The target is a transposase IS200-like domain-containing protein from Bacteroidota.

Target sequence: MQLTQYYAQFFTATILEWKPLLKEDKYKDIIIESLRFLVKEKRVVVYAFVIMSNHIHLLWQIQAGHTKENVQRDFLKFTGQMIKYDLQKNNTALLDSFLVKAKDRQYQFWERNALSIDLFTEAVLMQKIKYIHQNPVKAGLCNLAETYKYSSAKFYETGKDDFGFTEHVQG

Starting minibinder sequence: MKKEELFKLIKEFGDHQIKVLAKIMKEDAEEFREFFDKKFAKRFKRFENIESPQEATDRTLDVFDEVVKEYLEEQRRKR

Computed backbone of the complex, before any changes:
């Protein structure tokens, strides 16, 4: 019986060529819906996140019975497919900029080099949470981290999670 | 994982995909579900040899993509 054998992980995924695909909130909402599903299904616990226009950072812990590789692949595949469906309907010019195999009409939205790093101590966890929350401030999108909508910073500042799936790293 | 748990996962994941897609497409969820349920039923054989949750998830995504193509083609003809 193994209840807590996985370390929390700092996960970064980048939109192909750093294109600002996620600038529109509807695409950020697709990412939110995927995270909510994975938490509901008890595949992960999400401690922190930020969704930028061209990349995301997650601090999450894979739950027993699941693997990091499978959870990350399902997340990236689901979000990519849903973005594709919207672009097919609403913006075929933008969709075409993500075409990687024209013969097969194959698109790619995420860079293949997603980064995942194990975090072994609470001190390093807290350091990465601060880093995640400061991303929008450093990008000049807001003056206070807790005012950026697509971030866990408000939850850590106020205890209120507007998205309903975040767990505080300290309980 | 037992076969019945895999089919439950397929249904739950498929329902999730339908809900998210209906929101994206600004469609009535009930009409959307009816269309997708019918098309999924025709493809039941695609799920017969699944032995893992990963196969269930992957197969569901592939079938869903095929059904979305049909939906979009039907919408084009109606316009």
């Amino acid at each position: 019986m193994q209840l807590t054998q996985y370390y929390a992980q700092f996960f970064t995924a980048t939109i192909l060529e750093w294109k600002p695909l996620l600038k529109e909130d509807k695409y950020k909402d697709i990412i939110i819906e995927s995270l909510r599903f994975l938490v509901k299904e008890k595949r992960v616990v999400v401690y922190a996140f930020v969704i930028m226009s061209n990349h995301i950072h997650l601090l999450w812990q894979i739950q027993a019975g699941h693997t990091k590789e499978n959870v990350q692949r399902d997340f990236l595949k689901f979000t990519g497919q849903m973005i594709k469906y919207d672009l097919q309907k609403n913006n075929t010019a933008l969709l075409d900029s993500f075409l990687v195999k024209a013969k097969d009409r194959q698109y790619q939205f995420w860079e293949r080099n997603a980064l995942s790093i194990d975090l072994f101590t609470e001190a390093v966890l807290m350091q990465k949470i601060k880093y995640i929350h400061q991303n929008p401030v450093k990008a000049g999108l807001c003056n206070l981290a807790e005012t950026y909508k697509y971030s866990s910073a408000k939850f850590y500042e106020t205890g209120k999670d507007d998205f309903g799936f975040t767990e505080h790293v300290q309980g | 994982m037992k076969k019945e748990e895999l089919f439950k996962l397929i249904k739950e994941f498929g329902d999730h995909q339908i809900k998210v897609l209906a929101k994206i497409m600004k469609e009535d969820a009930e009409e959307f579900r009816e269309f997708f349920d019918k098309k999924f039923a025709k493809r039941f054989k695609r799920f017969e040899n699944i032995e893992s949750p990963q196969e269930a998830t992957d197969r569901t995504l592939d079938v869903f993509d095929e059904v979305v193509k049909e939906y979009l083609e039907e919408q084009r003809r109606k316009r």

Nothing here is measured in a lab: the structures and the call on each edit both come from a predictive model.

The first mutant is Ile24Val, in the binder's helix 1, where isoleucine rests against the target's Ile30, Met82 and Asp86. Relative to the starting design, the edit gives a better predicted binder, and it is carried forward. Valine keeps Ile30 and Asp86, while the binder's Leu21 picks up the contact with Met82. The smaller side chain may let this part of the helix settle more comfortably.

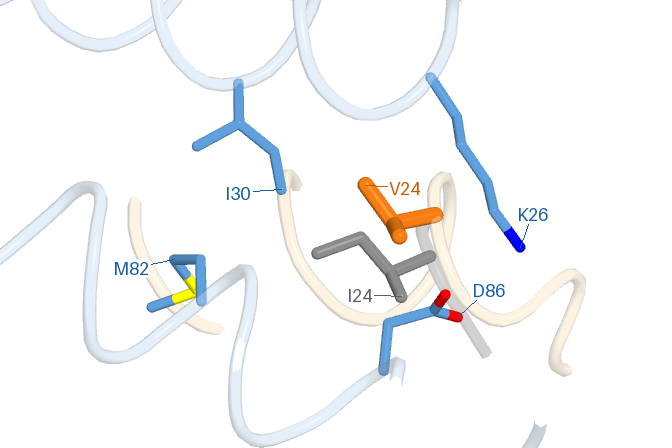
Ile24Val, with the old side chain in gray, the new one in orange, and the target's Lys26, Ile30, Met82 and Asp86 in blue. Dashes in these pictures mark polar contacts in a single prediction; the text counts only contacts that most of the models share.

Asp65Ile replaces a helix 3 aspartate that forms a salt bridge with the target's Lys84 and both touches and hydrogen-bonds to its Tyr85. The call is that predicted binding is sharply down, so Asp65 stays. The model cannot place this mutant on the target with confidence. Isoleucine can make neither polar interaction, which probably accounts for the loss.

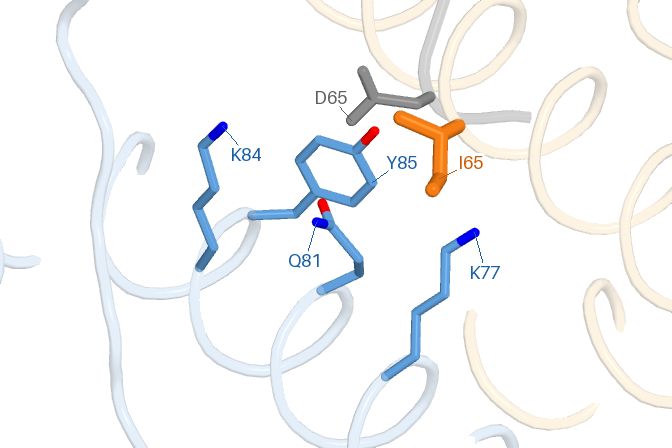
Asp65Ile, shown with the target's Lys77, Gln81, Lys84 and Tyr85.

Leu21Ile alters a helix 1 leucine that lies against the target's Met82 and Tyr85. With the best design so far as the baseline, the edit greatly lowers predicted affinity and is dropped. No reliable complex emerges. The two residues are the same size, but isoleucine branches closer to the backbone, a shape that may suit both the helix and this surface less well.

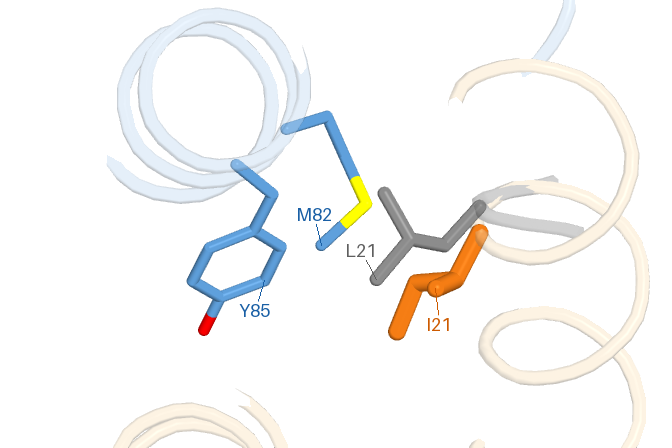
Leu21Ile beside the target's Met82 and Tyr85.

Asp62Glu lengthens a helix 3 side chain that makes a salt bridge with the target's Lys77. Modelled engagement of the target persists about unchanged, and the edit is not adopted. The glutamate has no consistent partner on the target, which suggests that the original bridge contributes little.

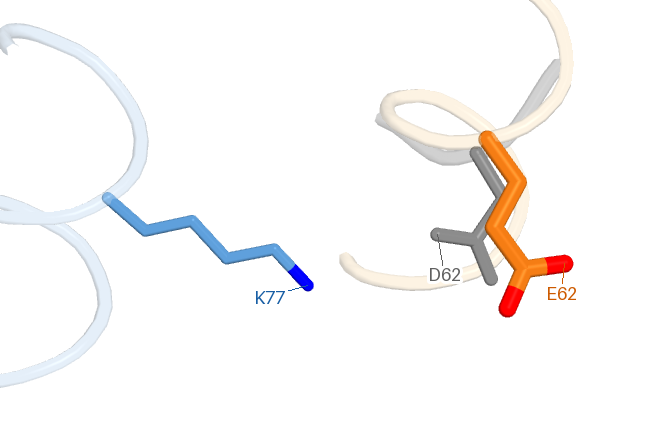
Asp62Glu and the target's Lys77.

Leu9Asp puts a charge in helix 1, where leucine only grazes the target's Glu41 and Arg43. The edit is predicted to make the binder bind much worse, so Leu9 remains. The mutant has no dependable placement, and such light original contacts do not explain so large a drop. Aspartate might be repelled by Glu41, or might destabilize the binder's own helix.

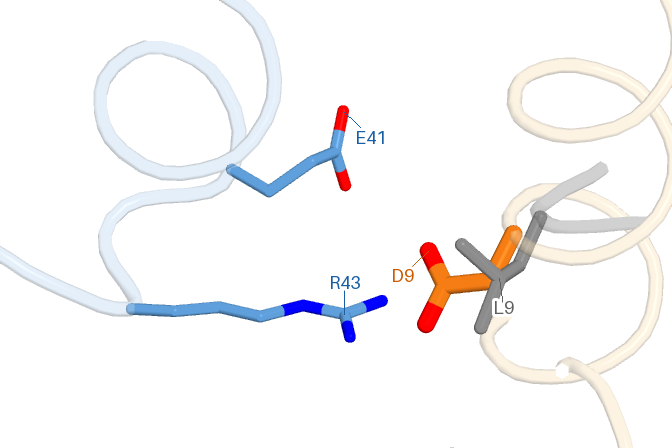
Leu9Asp, shown with the target's Glu41 and Arg43.

His16Ile replaces a helix 1 histidine nestled against the target's Glu33, Phe37 and Phe78. The computed effect on binding is strongly negative, and the edit is discarded. Isoleucine reaches only Phe37, and the binder's Val20 also loses Phe78. New contacts from the binder's Leu61 and Asp65 to the target's Gln81 and Tyr85 do not compensate. The flat histidine ring probably fits this aromatic patch better than a branched aliphatic group.

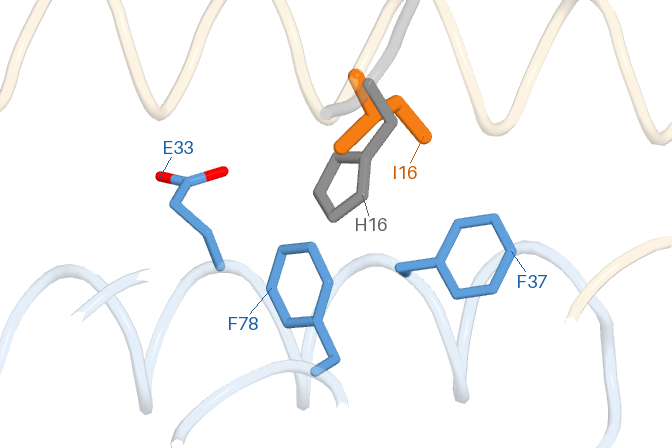
His16Ile with the target's Glu33, Phe37 and Phe78.

Met25Ile changes a helix 1 methionine that leans on the target's Tyr85 and Lys89. Relative to the best design so far, the mutant is predicted to be a roughly equivalent binder, and it is not carried forward. Isoleucine keeps Lys89 and trades Tyr85 for the target's Asp86, while the binder's His16 gains a hydrogen bond to the backbone of the target's Glu33. The position seems to tolerate different hydrophobic shapes.

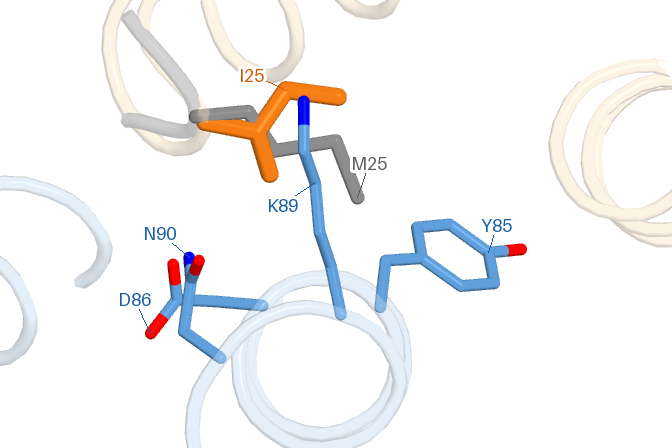
Met25Ile, shown with the target's Tyr85, Asp86, Lys89 and Asn90.

Val68Ala shortens a helix 3 side chain that touches the target's Tyr85. Here the call is that predicted binding is up, and the edit joins Ile24Val in the best design so far. Alanine still touches Tyr85. The binder's Met25 shifts from that tyrosine to the target's Asp86, and the binder's His16 hydrogen-bonds to the target backbone at Glu33. Alanine favors helices and may leave the tyrosine more room, apparently outweighing a new approach of like charges between the binder's Lys69 and the target's Lys84.

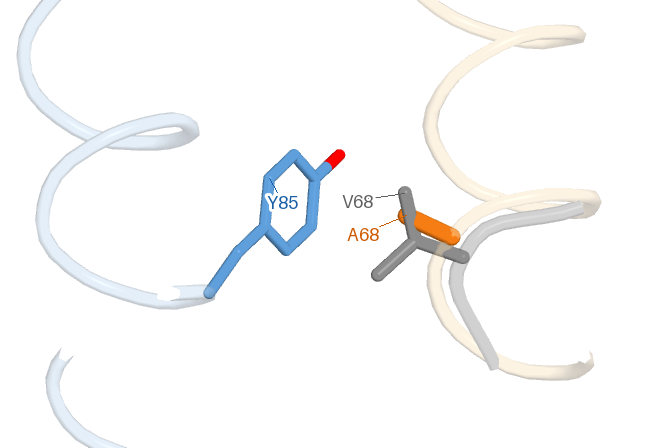
Val68Ala beside the target's Tyr85.

Leu21Pro returns to the helix 1 leucine that contacts the target's Met82 and Tyr85. Against the best design so far, it lowers expected affinity by a wide margin and is set aside. The model finds no convincing bound arrangement. Proline lacks the backbone hydrogen that a helix uses for bonding, so it likely distorts helix 1 as well as removing a fit that even isoleucine does not seem to reproduce.

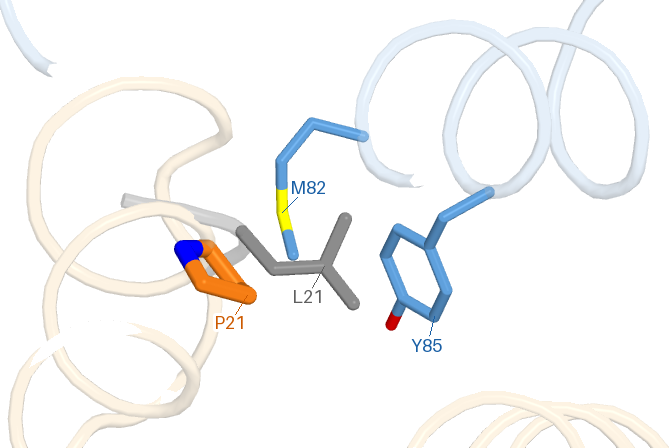
Leu21Pro with the target's Met82 and Tyr85.

His16Gln exchanges the helix 1 histidine, which now hydrogen-bonds to the backbone of the target's Glu33 while touching that residue and the target's Phe37 and Phe78. Predicted engagement wanes sharply, so histidine is retained. Glutamine touches both phenylalanines but loses Glu33. The binder's Phe13 comes off Phe78 and its Val24 comes off the target's Ile30 and Asp86, while its Lys23 forms a salt bridge with Glu33 but nears the target's positive Arg36. Taken with His16Ile, this suggests that the site needs histidine's combination of ring shape and polarity.

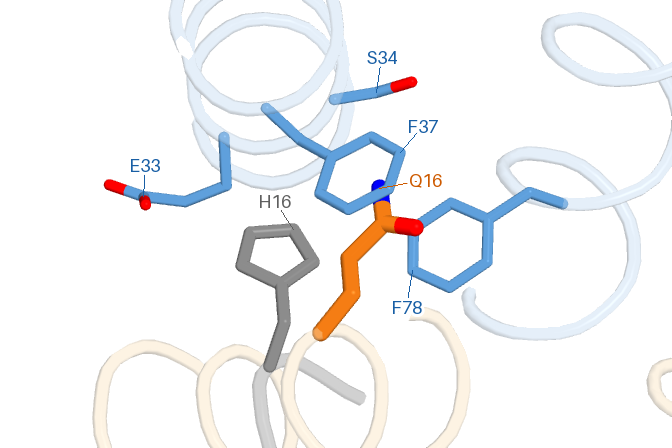
His16Gln, shown with the target's Glu33, Ser34, Phe37 and Phe78.

Gln54Lys adds a positive charge in helix 3, where glutamine touches the target's Asn70 and hydrogen-bonds to its Asp74. In the model, the edit makes the binder bind far worse, and it is not kept. Lysine retains Asn70 but loses the hydrogen bond and lies against the target's Arg73, which probably repels it. The binder's His16 and Thr57 also lose their hydrogen bonds to the target, although its Lys23 gains a salt bridge with the target's Glu33.

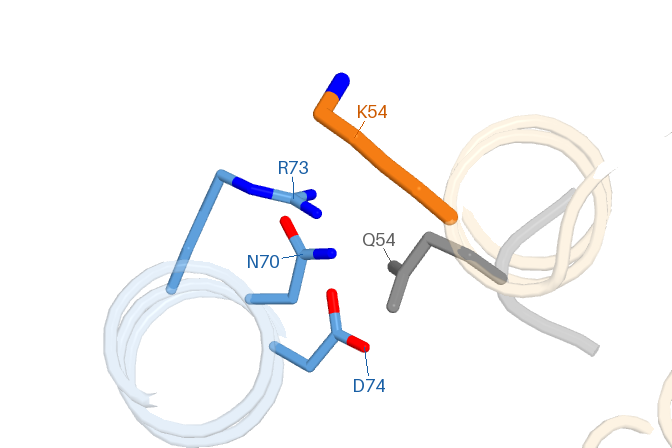
Gln54Lys with the target's Asn70, Arg73 and Asp74.

The next mutant combines Phe13Glu, Ala68Gly and Leu72Trp. In helix 1, Phe13 sits against the target's Phe37 and Phe78; in helix 3, Ala68 and Leu72 touch the target's Tyr85, and Leu72 also reaches its Gln88. The predicted effect on binding is strongly negative, and all three edits are dropped. There is no trustworthy complex to inspect, and no single edit can be blamed. A charge on the aromatic patch, a helix-loosening glycine and a bulky tryptophan could each contribute.

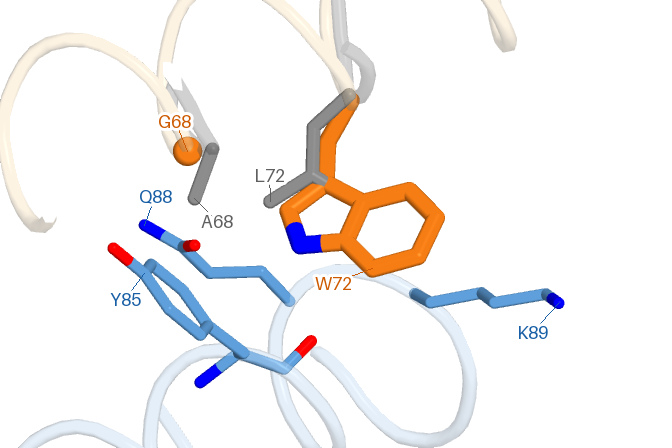
Leu72Trp and Ala68Gly, shown with the target's Tyr85, Gln88 and Lys89.

Asp58Tyr replaces a helix 3 aspartate that forms a salt bridge with the target's Arg73 but also lies near its like-charged Asp74. Compared with the best design so far, the mutant is a much poorer predicted binder, so Asp58 stays. Tyrosine lies along Arg73 and the target's Lys77, hydrogen-bonding to the latter. The binder's Gln54 moves its hydrogen bond from Asp74 to the target backbone at Gly65. The new contacts apparently cannot replace the salt bridge, and the ring's bulk may displace its neighbors.

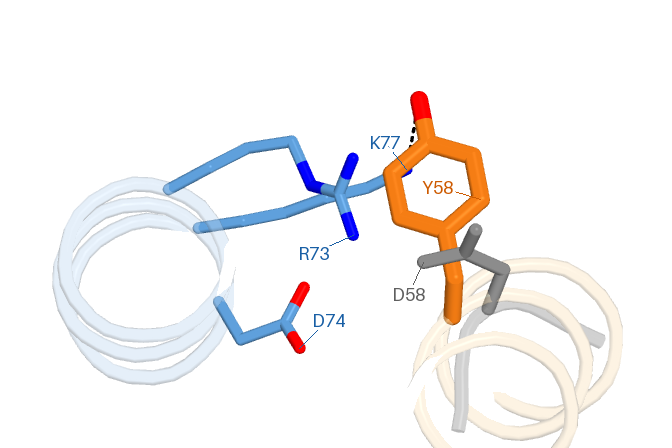
Asp58Tyr beside the target's Arg73, Asp74 and Lys77.

Met25Leu, Thr57Ile and Leu61Phe come together in one mutant. In helix 1, Met25 touches the target's Asp86 and Lys89, with a backbone hydrogen bond to the lysine. In helix 3, Thr57 hydrogen-bonds to the target's Arg43, and Leu61 meets the target's Lys77 and Phe78. The call is that computed binding is up by a large margin, and all three edits are carried forward. Leu25 keeps both neighbors without the hydrogen bond, Ile57 trades Arg43 for the target's Phe37, and Phe61 adds the target's Asp74 to leucine's contacts. Fuller hydrophobic coverage of the target's two phenylalanines is a plausible reason, though no mutant isolates any of these edits.

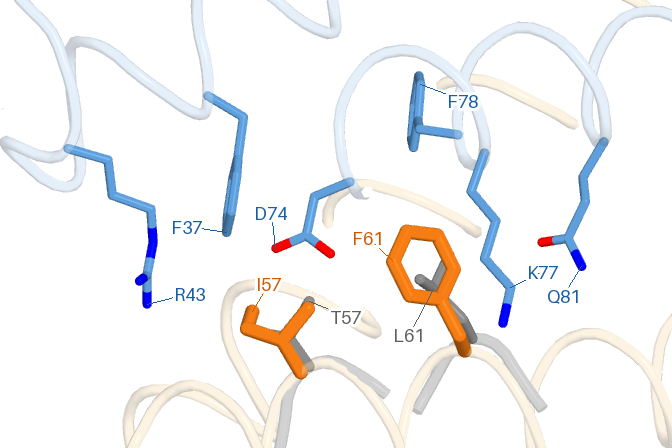
Leu61Phe and Thr57Ile with the target's Phe37, Arg43, Asp74, Lys77, Phe78 and Gln81.

Another mutant combines Leu25Met, Phe64Met and Leu72Lys. In helix 1, Leu25 contacts the target's Asp86 and Lys89; in helix 3, Phe64 covers the target's Met82 and Tyr85, and Leu72 touches Tyr85 and the target's Gln88. With the best design so far as the baseline, the set lowers predicted affinity and is not adopted. Met25 keeps the same neighbors, but Met64 holds only Tyr85, Lys72 merely brushes Gln88, and the binder's Val20 loses Met82. Thinner packing around Met82 and Tyr85 is the likely cause, but the edits' shares cannot be separated.

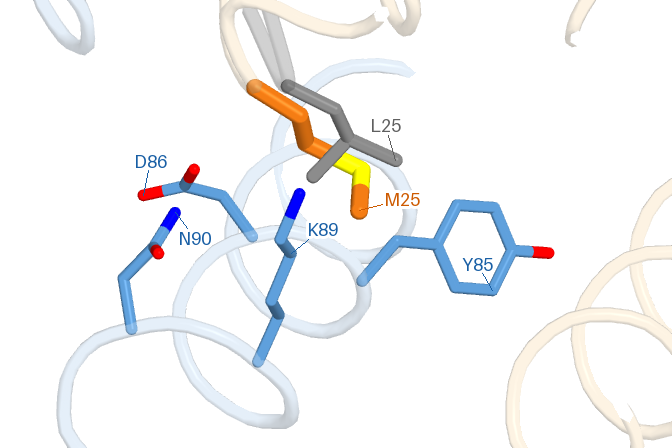
Leu25Met, shown with the target's Tyr85, Asp86, Lys89 and Asn90.

The best design overall carries Ile24Val, Met25Leu, Thr57Ile, Leu61Phe and Val68Ala. It is predicted to bind far better than the start, and its interface is modelled with confidence.

Final sequence: MKKEELFKLIKEFGDHQIKVLAKVLKEDAEEFREFFDKKFAKRFKRFENIESPQEAIDRTFDVFDEVAKEYLEEQRRKR

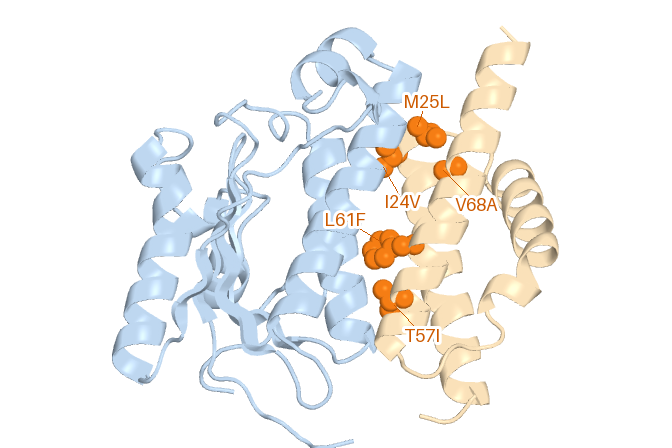
The whole final complex, with the target in pale blue, the binder in pale orange, and side chains that differ from the start as orange spheres.

The predictions favor a binder whose helices 1 and 3 cover the target's Phe37, Phe78, Met82 and Tyr85 with closely fitting, mostly hydrophobic side chains. The binder's Phe13, His16, Ile57 and Phe61 surround the phenylalanines, and its Gln17 and Val20 span Phe78 and Met82. Its Leu21 and Phe64 cover Met82 and Tyr85, with its Leu72 also on the tyrosine. Shape appears to matter more than bulk: binder position 16 prefers histidine and 21 leucine, while 24 and 68 do better with the smaller valine and alanine. Position 25 seems more permissive.

Around this core, the predictions favor keeping the binder's polar Gln54, Asp58 and Asp65, paired respectively with the target's Asp74, Arg73 and Lys84. They argue against a positive charge near Arg73, uncharged bulk in place of either of those binder aspartates, aspartate at binder position 9, and proline or isoleucine at position 21.